Variants of a minibinder against a bacterial SnoaL-like protein

The target was a bacterial SnoaL-like domain-containing protein.

Target sequence: MSTAGPSAHASLPAAIRRWHEIAVARDVAGLEALLAEDAVFESPVVHTPQAGKALVTRYLAAAFDVLNNEAFHYPNQWFGETSAVLEFATEIDGITVNGIDMISWDASDRITHFKVMIRPLKAINLVHEKMRERLMAMGPRPA

Starting binder sequence: SRLEAIKARGEAFAEANGIKYFVSDQKADGRPVVVVHVDKEKSKEAVEARFKNDKELLQVILF

Modelled complex:
Amino acid sequence: MSTAGPSAHASLPAAIRRWHEIAVARDVAGLEALLAEDAVFESPVVHTPQAGKALVTRYLAAAFDVLNNEAFHYPNQWFGETSAVLEFATEIDGITVNGIDMISWDASDRITHFKVMIRPLKAINLVHEKMRERLMAMGPRPA
Amino acid sequence: SRLEAIKARGEAFAEANGIKYFVSDQKADGRPVVVVHVDKEKSKEAVEARFKNDKELLQVILF
């Protein structure tokens, strides 16, 4: 069973409703506030998880710049009690990018874990290049 | 602190050698470490060689 993309449904978990608002607005300050202090990010490329609110904010802000263009949307979503899988799709430089955001949150509705997986291989390579360029351009220390 | 000192030394080394980088505070087995993130294998090798005796405080990740 799939749901239509993200909506204003009152039944969305608070963390996910907030995530969608932040992603649409590209609200980096709101993103930092939504993340737990020891939030963990797992990229579709680098094996080692990245931990800490400042670092994860940097990664996800870079992801907004790379992925959240006019074609970006959420075809399907699935919810657990304190977790969600949000399927996303976009197009970059003529290459279809299709992936999932696996998100977990705590009792205070702060995101504690964010894992991204992407298909196909061509899209992984493109996103890797774009993310590398963006992350290196954002300065030597996450704010 | 020892972490801030090694972070500054890692940054200075990368800058002096024209290495693109950023740093982060992370943990290894519960122990605080500085991670230097680089975008090239040669850069990873250079930073690892320079700080080979400092692995308790500084690690390197290639993106």

All structures and binding outcomes described here were predicted by computer, and none was measured.

1. The first mutant made E11D and F63D in the starting binder, the initial template. Glu11 had formed a salt bridge with target Arg141, while the C-terminal Phe63 lay among target Val46, Tyr59, His128, Met131, Arg132 and Leu135. The result was a predicted loss, with no reliable binding mode. A shorter acid may have reached Arg141 less well, and a carboxylate probably suited the ring's largely nonpolar surroundings poorly, but the effects could not be separated.

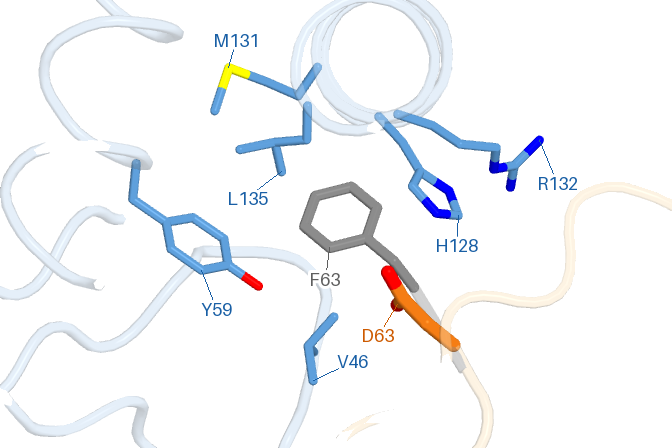
F63D overlaid on the template's pose near target Val46, Tyr59 and Leu135, with the old side chain gray, the new one orange and target residues blue. Here and below, any dashes link polar atoms that lie close in one sampled model; only those that persist from model to model count as bonds in the text.

2. D39A and I61H came next. The binder's loop residue Asp39 had rested against target Arg132 and Met136, and Ile61, on its third strand, against target Thr48. This pair gave a predicted loss and was dropped. The mutant could not be placed with confidence; trimming the loop's contact or putting an imidazole beside Thr48 could each have been responsible.

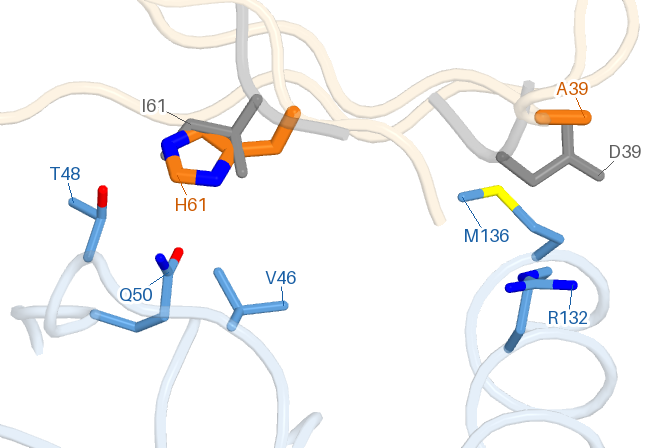
I61H and D39A on the template's pose, with target Thr48, Gln50, Arg132 and Met136.

3. F22E and V23W changed neighbours on the binder's first strand. Phe22 had touched target Leu55, Arg58, Tyr59, Leu135, Met136 and Pro140, while Val23 made a main-chain hydrogen bond to that proline and leaned on target Arg141. A predicted loss followed, without a dependable complex. Placing a charge in the mostly hydrophobic Phe22 site was a likely cost, though the bulky tryptophan may also have disturbed the strand.

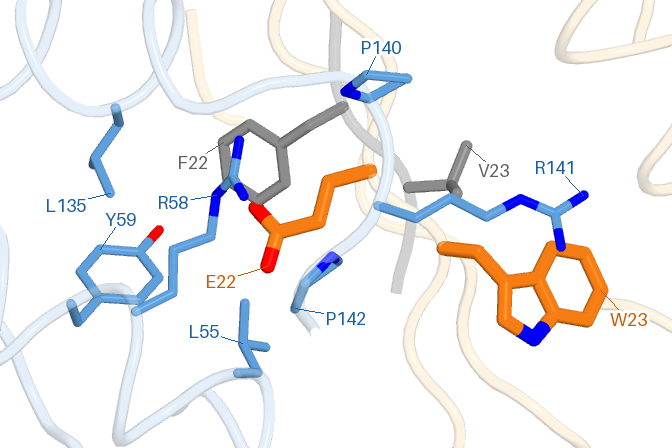
F22E and V23W on the template's pose, with target Leu55, Tyr59, Pro140 and Arg141.

4. F63L alone replaced the terminal ring that had reached from target Val46 and Tyr59 to the helical residues His128 through Leu135. Conservative as it looked, the substitution brought a predicted loss. No trustworthy contacts emerged to explain it, but hydrophobic character alone was apparently not enough at this position.

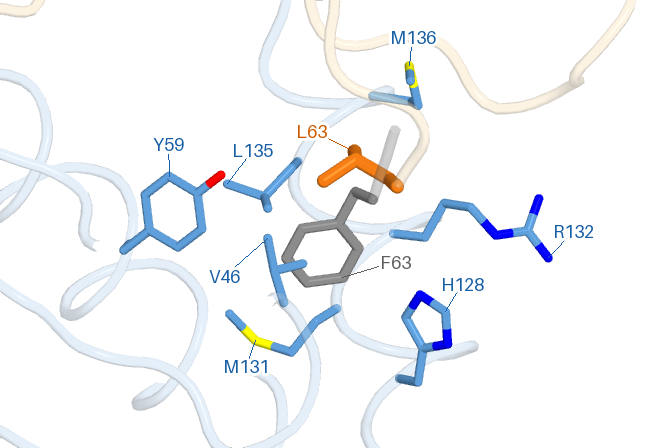
F63L with target Val46, Tyr59, His128 and Leu135.

5. This mutant combined K7N with F22Y. Lys7, on the binder's first helix, had lain against target Arg141 despite their like charges, and Phe22 occupied the site around target Leu55 and Leu135. The prediction was a loss, and the binder's position became uncertain. Asparagine may have been too short to keep the contact, or the added hydroxyl may have been costly to bury.

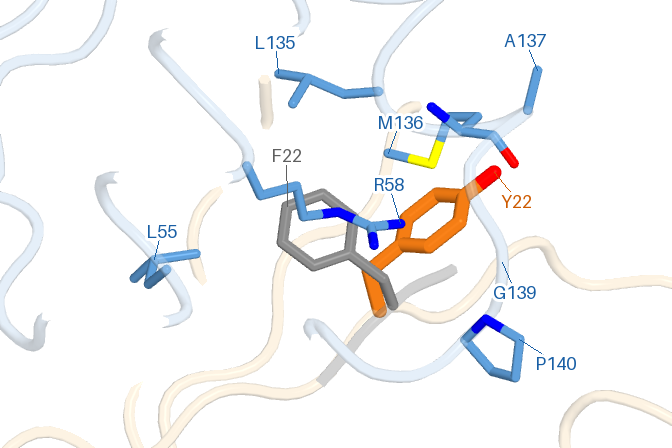
F22Y on the template's pose, with target Leu55, Arg58, Leu135 and Met136.

6. K7E reversed the binder's charge next to target Arg141, and I61Q put an amide where isoleucine had met target Thr48. Together they produced a predicted loss, so the starting design remained the template. An acid beside an arginine might have seemed attractive, but no convincing complex formed, and this pair alone could not show which substitution was at fault.

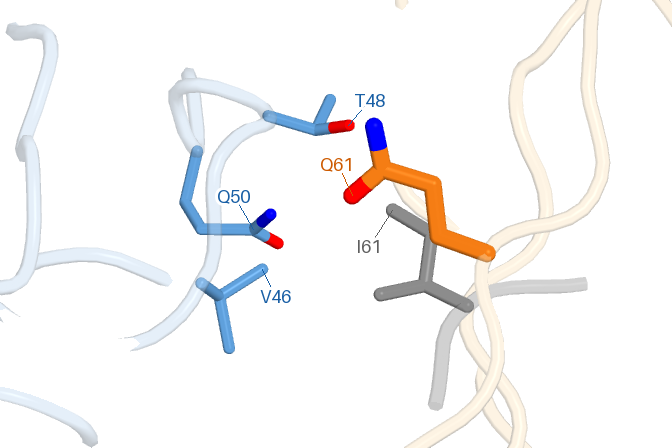
I61Q on the template's pose, with target Val46, Thr48 and Gln50.

7. E4L and K20Y exchanged two charged binder residues for more hydrophobic ones. Glu4 had been salt-bridged to target Arg141, whereas Lys20, in a loop, only grazed target Met136. Here too there was a predicted loss and no settled binding mode. Removal of the salt bridge was a plausible cause, although the tyrosine could have contributed.

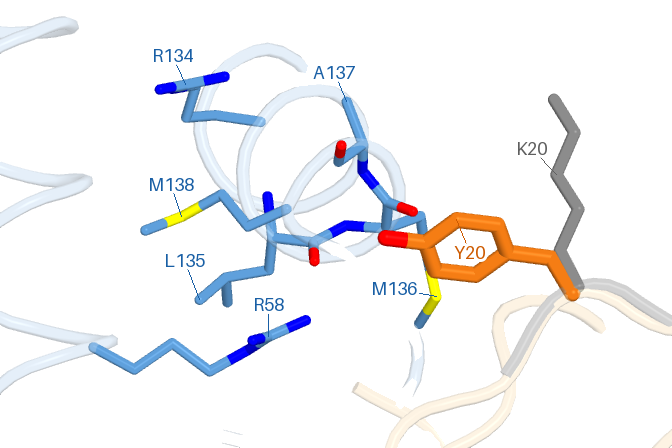
K20Y on the template's pose, with target Arg58, Leu135 and Met136.

8. I61Q was then made by itself, again replacing the isoleucine against target Thr48. It gave a predicted gain and became the template. Gln61 kept the Thr48 contact and added a hydrogen bond to target Gln50, while binder Gln26 left target Leu55 to hydrogen-bond with the backbone of target Ala51. An amide seemed to suit this polar target loop, which pointed to K7E as the liability in mutant 6.

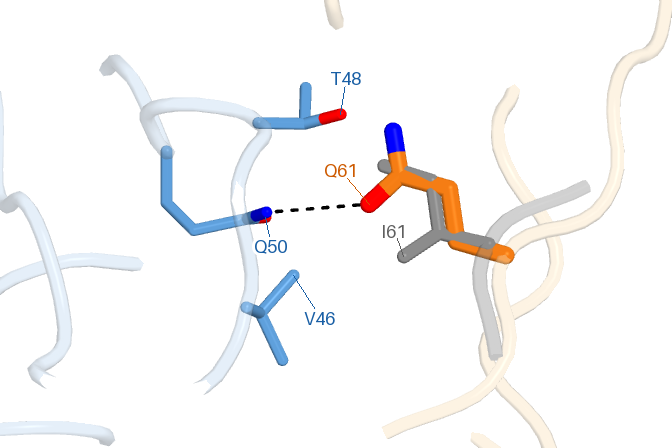
I61Q with target Val46, Thr48 and Gln50.

9. Q26V and Q61Y replaced both binder glutamines facing that loop, which had bonded to the target's Ala51 backbone and Gln50, respectively. The predicted loss was large, and the complex was no longer well defined. Valine cannot make a side-chain hydrogen bond, and tyrosine holds its polar group much farther out, so both links may have been broken.

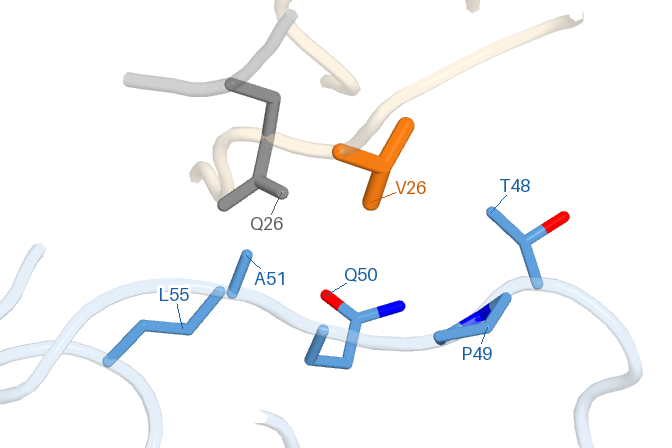
Q26V with target Gln50, Ala51 and Leu55.

10. D39F and F63Q added a ring at one binder position and removed one at another. Asp39 had contacted target Arg132 and Met136, and Phe63 still lay in the patch around target Val46, Tyr59 and Leu135. A large predicted loss resulted, with no credible placement. Phenylalanine may have crowded the target helix, or glutamine may have been too polar for the terminal site.

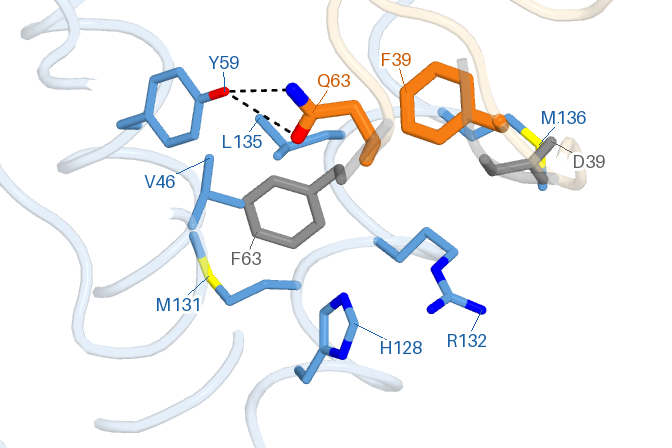
F63Q and D39F with target Val46, Tyr59, Arg132 and Met136.

11. F63M put a flexible thioether in place of the same ring, at a residue whose backbone had hydrogen-bonded to target His128. This was a predicted gain, and Met63 joined Gln61 in the template. It kept the backbone bond, touched target Arg132, Leu135 and Met136, and gave up target Val46, Tyr59 and Met131. Methionine perhaps adapted better to the helix surface, but the contacts did not explain why it helped when leucine, on the earlier template, had not.

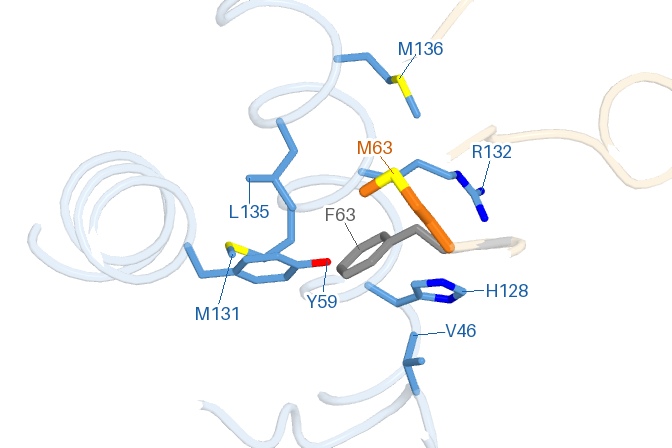
F63M with target His128, Arg132, Leu135 and Met136.

12. E11N shortened and neutralized the binder glutamate that had paired with target Arg141. This one substitution caused a large predicted loss. No reliable model of the complex remained, which suggested that the salt bridge was important and that binder Glu4 could not make up for it. Charge and reach had changed together, so either might have mattered.

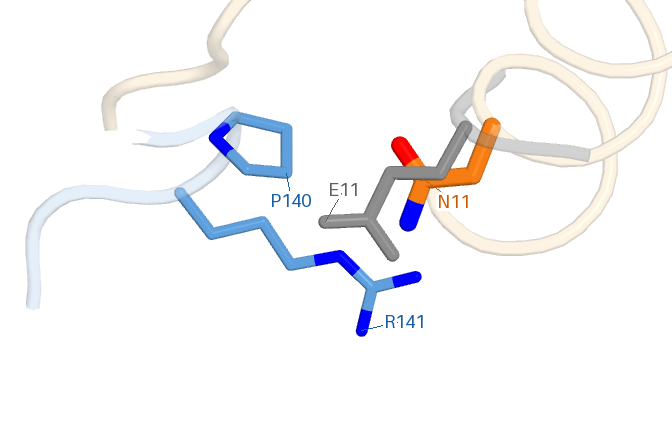
E11N with target Pro140 and Arg141.

13. E4V removed the binder's other salt bridge to target Arg141, and F22E replaced the ring lying against target Leu55, Arg58, Leu135, Met136 and Pro140. The mutant suffered a large predicted loss and had no clear orientation on the target. As in mutant 3, glutamate was probably a poor occupant of the hydrophobic site, but again it was not tested alone.

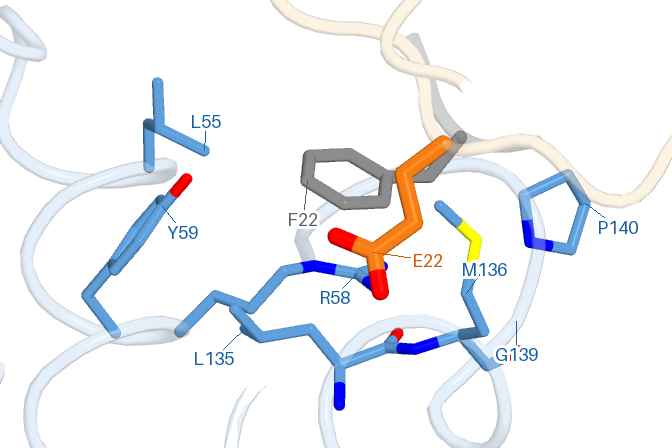
F22E on the template's pose, with target Leu55, Arg58, Leu135 and Pro140.

14. A8D was paired with M63V. Ala8, on the binder's first helix, had made no consistent target contact, while Met63 lay along target Arg132, Leu135 and Met136. A predicted gain carried both substitutions into the template. Asp8 formed a salt bridge with target Arg141, joining binder Glu4 and Glu11 on the same helical face. Val63 touched target Arg132 and Met136 and made backbone hydrogen bonds to target His128 and Arg132, and binder Lys20 settled against Met136. The added charge pair, a better-seated terminus or both could have accounted for the gain.

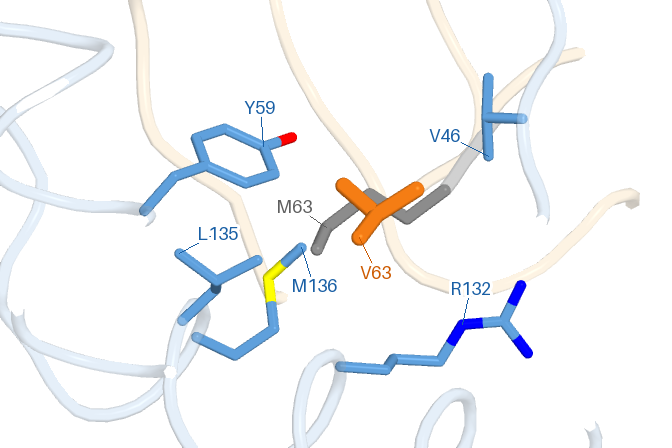
M63V with target Arg132, Leu135 and Met136.

15. Q61T kept a polar side chain where the binder's glutamine had hydrogen-bonded to target Gln50. The outcome was a large predicted loss. Thr61 made no lasting contact, and the effect spread to the first strand, where binder Phe22, Val23 and Gln26 lost their packing against target Leu55, Arg141 and Ala51, respectively. Threonine was probably too short to reach Gln50, a link that may have helped position the whole sheet.

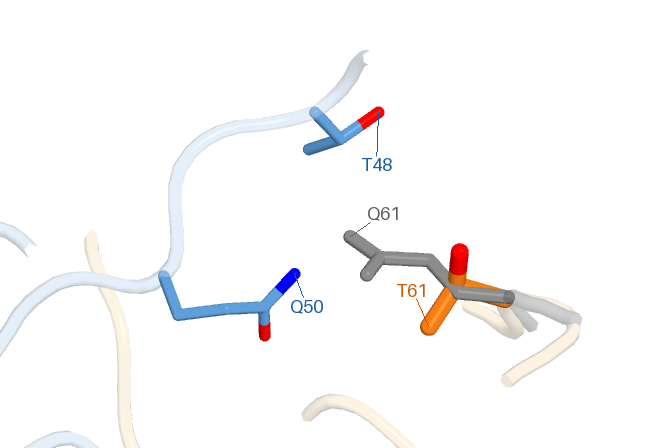
Q61T with target Thr48 and Gln50.

16. K7R swapped one long, basic binder side chain for another alongside target Arg141. Predicted binding was essentially unchanged, and the template kept lysine. Arg7 lay against Arg141 much as Lys7 had, with the same closeness of like charges, so the guanidinium group appeared to offer nothing extra.

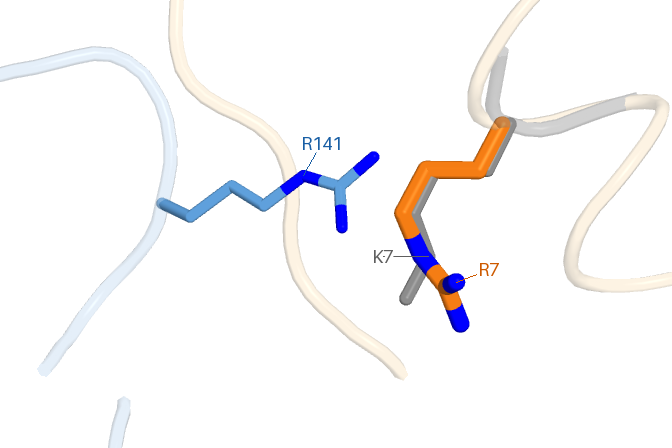
K7R with target Arg141.

17. K7F placed an uncharged ring where that lysine had run beside target Arg141. This time the model returned a large predicted loss and could not seat the binder reliably. Any relief of charge repulsion evidently did not compensate. Together with the asparagine, glutamate and arginine mutants, this suggested a preference for a long, basic side chain, perhaps because it also balanced the acids on the binder's own helix.

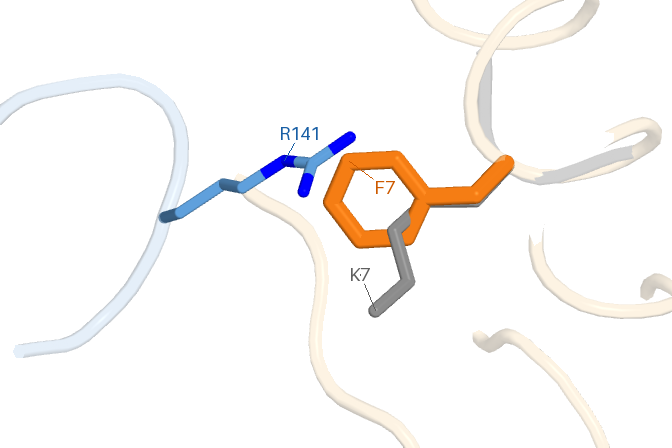
K7F on the template's pose, with target Arg141.

18. Y21N altered the binder loop residue just before the first strand, whose ring had rested on target Pro140. It led to a large predicted loss. Asn21 only brushed target Met136, Gly139 and Pro140. Elsewhere, binder Val63 lost its backbone bond to target His128, the charge of binder Lys7 no longer sat near target Arg141, and binder His37 met target Leu55. Aromatic rings stack well on proline, and losing that support may have let the binder shift.

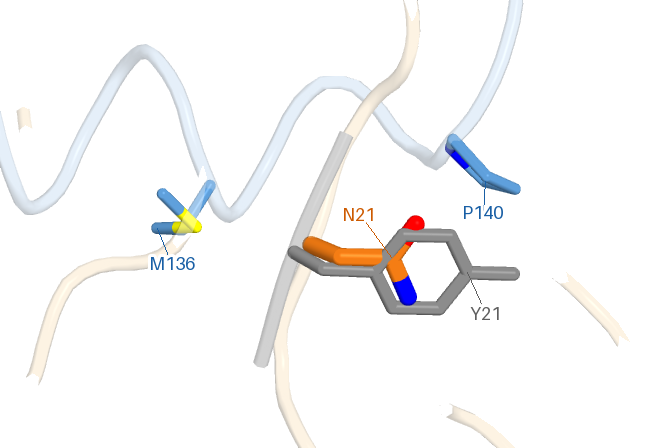
Y21N with target Met136 and Pro140.

19. K20I was combined with F22Y. Both original binder residues had touched target Met136, with Phe22 also contacting target Leu55, Arg58, Tyr59, Leu135 and Pro140. The pair incurred a large predicted loss, leaving no dependable structure to inspect. Tyr22 had now appeared in two losing mutants, consistent with an unwelcome hydroxyl, though a second substitution accompanied it each time.

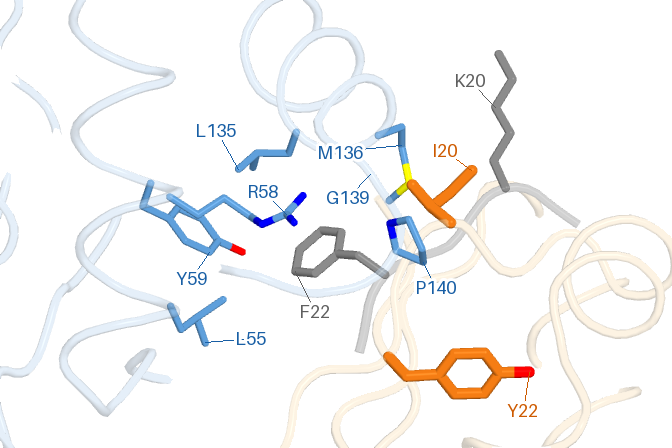
F22Y and K20I on the template's pose, with target Leu55, Tyr59, Met136 and Pro140.

The best design overall was mutant 14, which carried A8D, I61Q and F63V relative to the start. It represented a large predicted gain over the starting binder, and its interface was modelled with confidence.

Final binder sequence: SRLEAIKDRGEAFAEANGIKYFVSDQKADGRPVVVVHVDKEKSKEAVEARFKNDKELLQVQLV

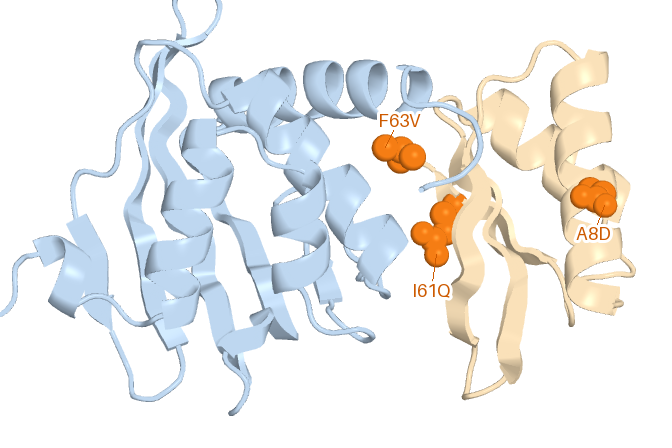
The whole final complex, with the target pale blue, the binder pale orange and the side chains that differ from the start as orange spheres.

The predictions favored a binder that held the target's Pro140 and Arg141 from several sides. On the binder helix, acids at positions 4, 8 and 11 paired with the arginine, with the clearest evidence for Glu11, while position 7 did best as lysine or arginine despite the like charge. Binder Tyr21 supplied a ring against the proline, Val23 a main-chain hydrogen bond to it, and Phe22 a nonpolar ring for the site around target Leu55, Tyr59 and Leu135. Every replacement of Phe22 gave a predicted loss, although none was made alone.

Toward target Gln50 and Ala51, the predictions favored glutamines long enough to hydrogen-bond, at binder position 61 and, less certainly, 26. Along the target helix bearing His128, Arg132 and Met136, they favored methionine at binder position 63, or valine in company with Asp8, with the terminal backbone hydrogen-bonded and Lys20 and Asp39 retained nearby. The binder substitutions to avoid on direct evidence were phenylalanine at 7, asparagine at 11 or 21, threonine at 61 and leucine at 63. The paired mutants argued more tentatively against an acid at 7 and against charged or polar side chains at 22 and 63.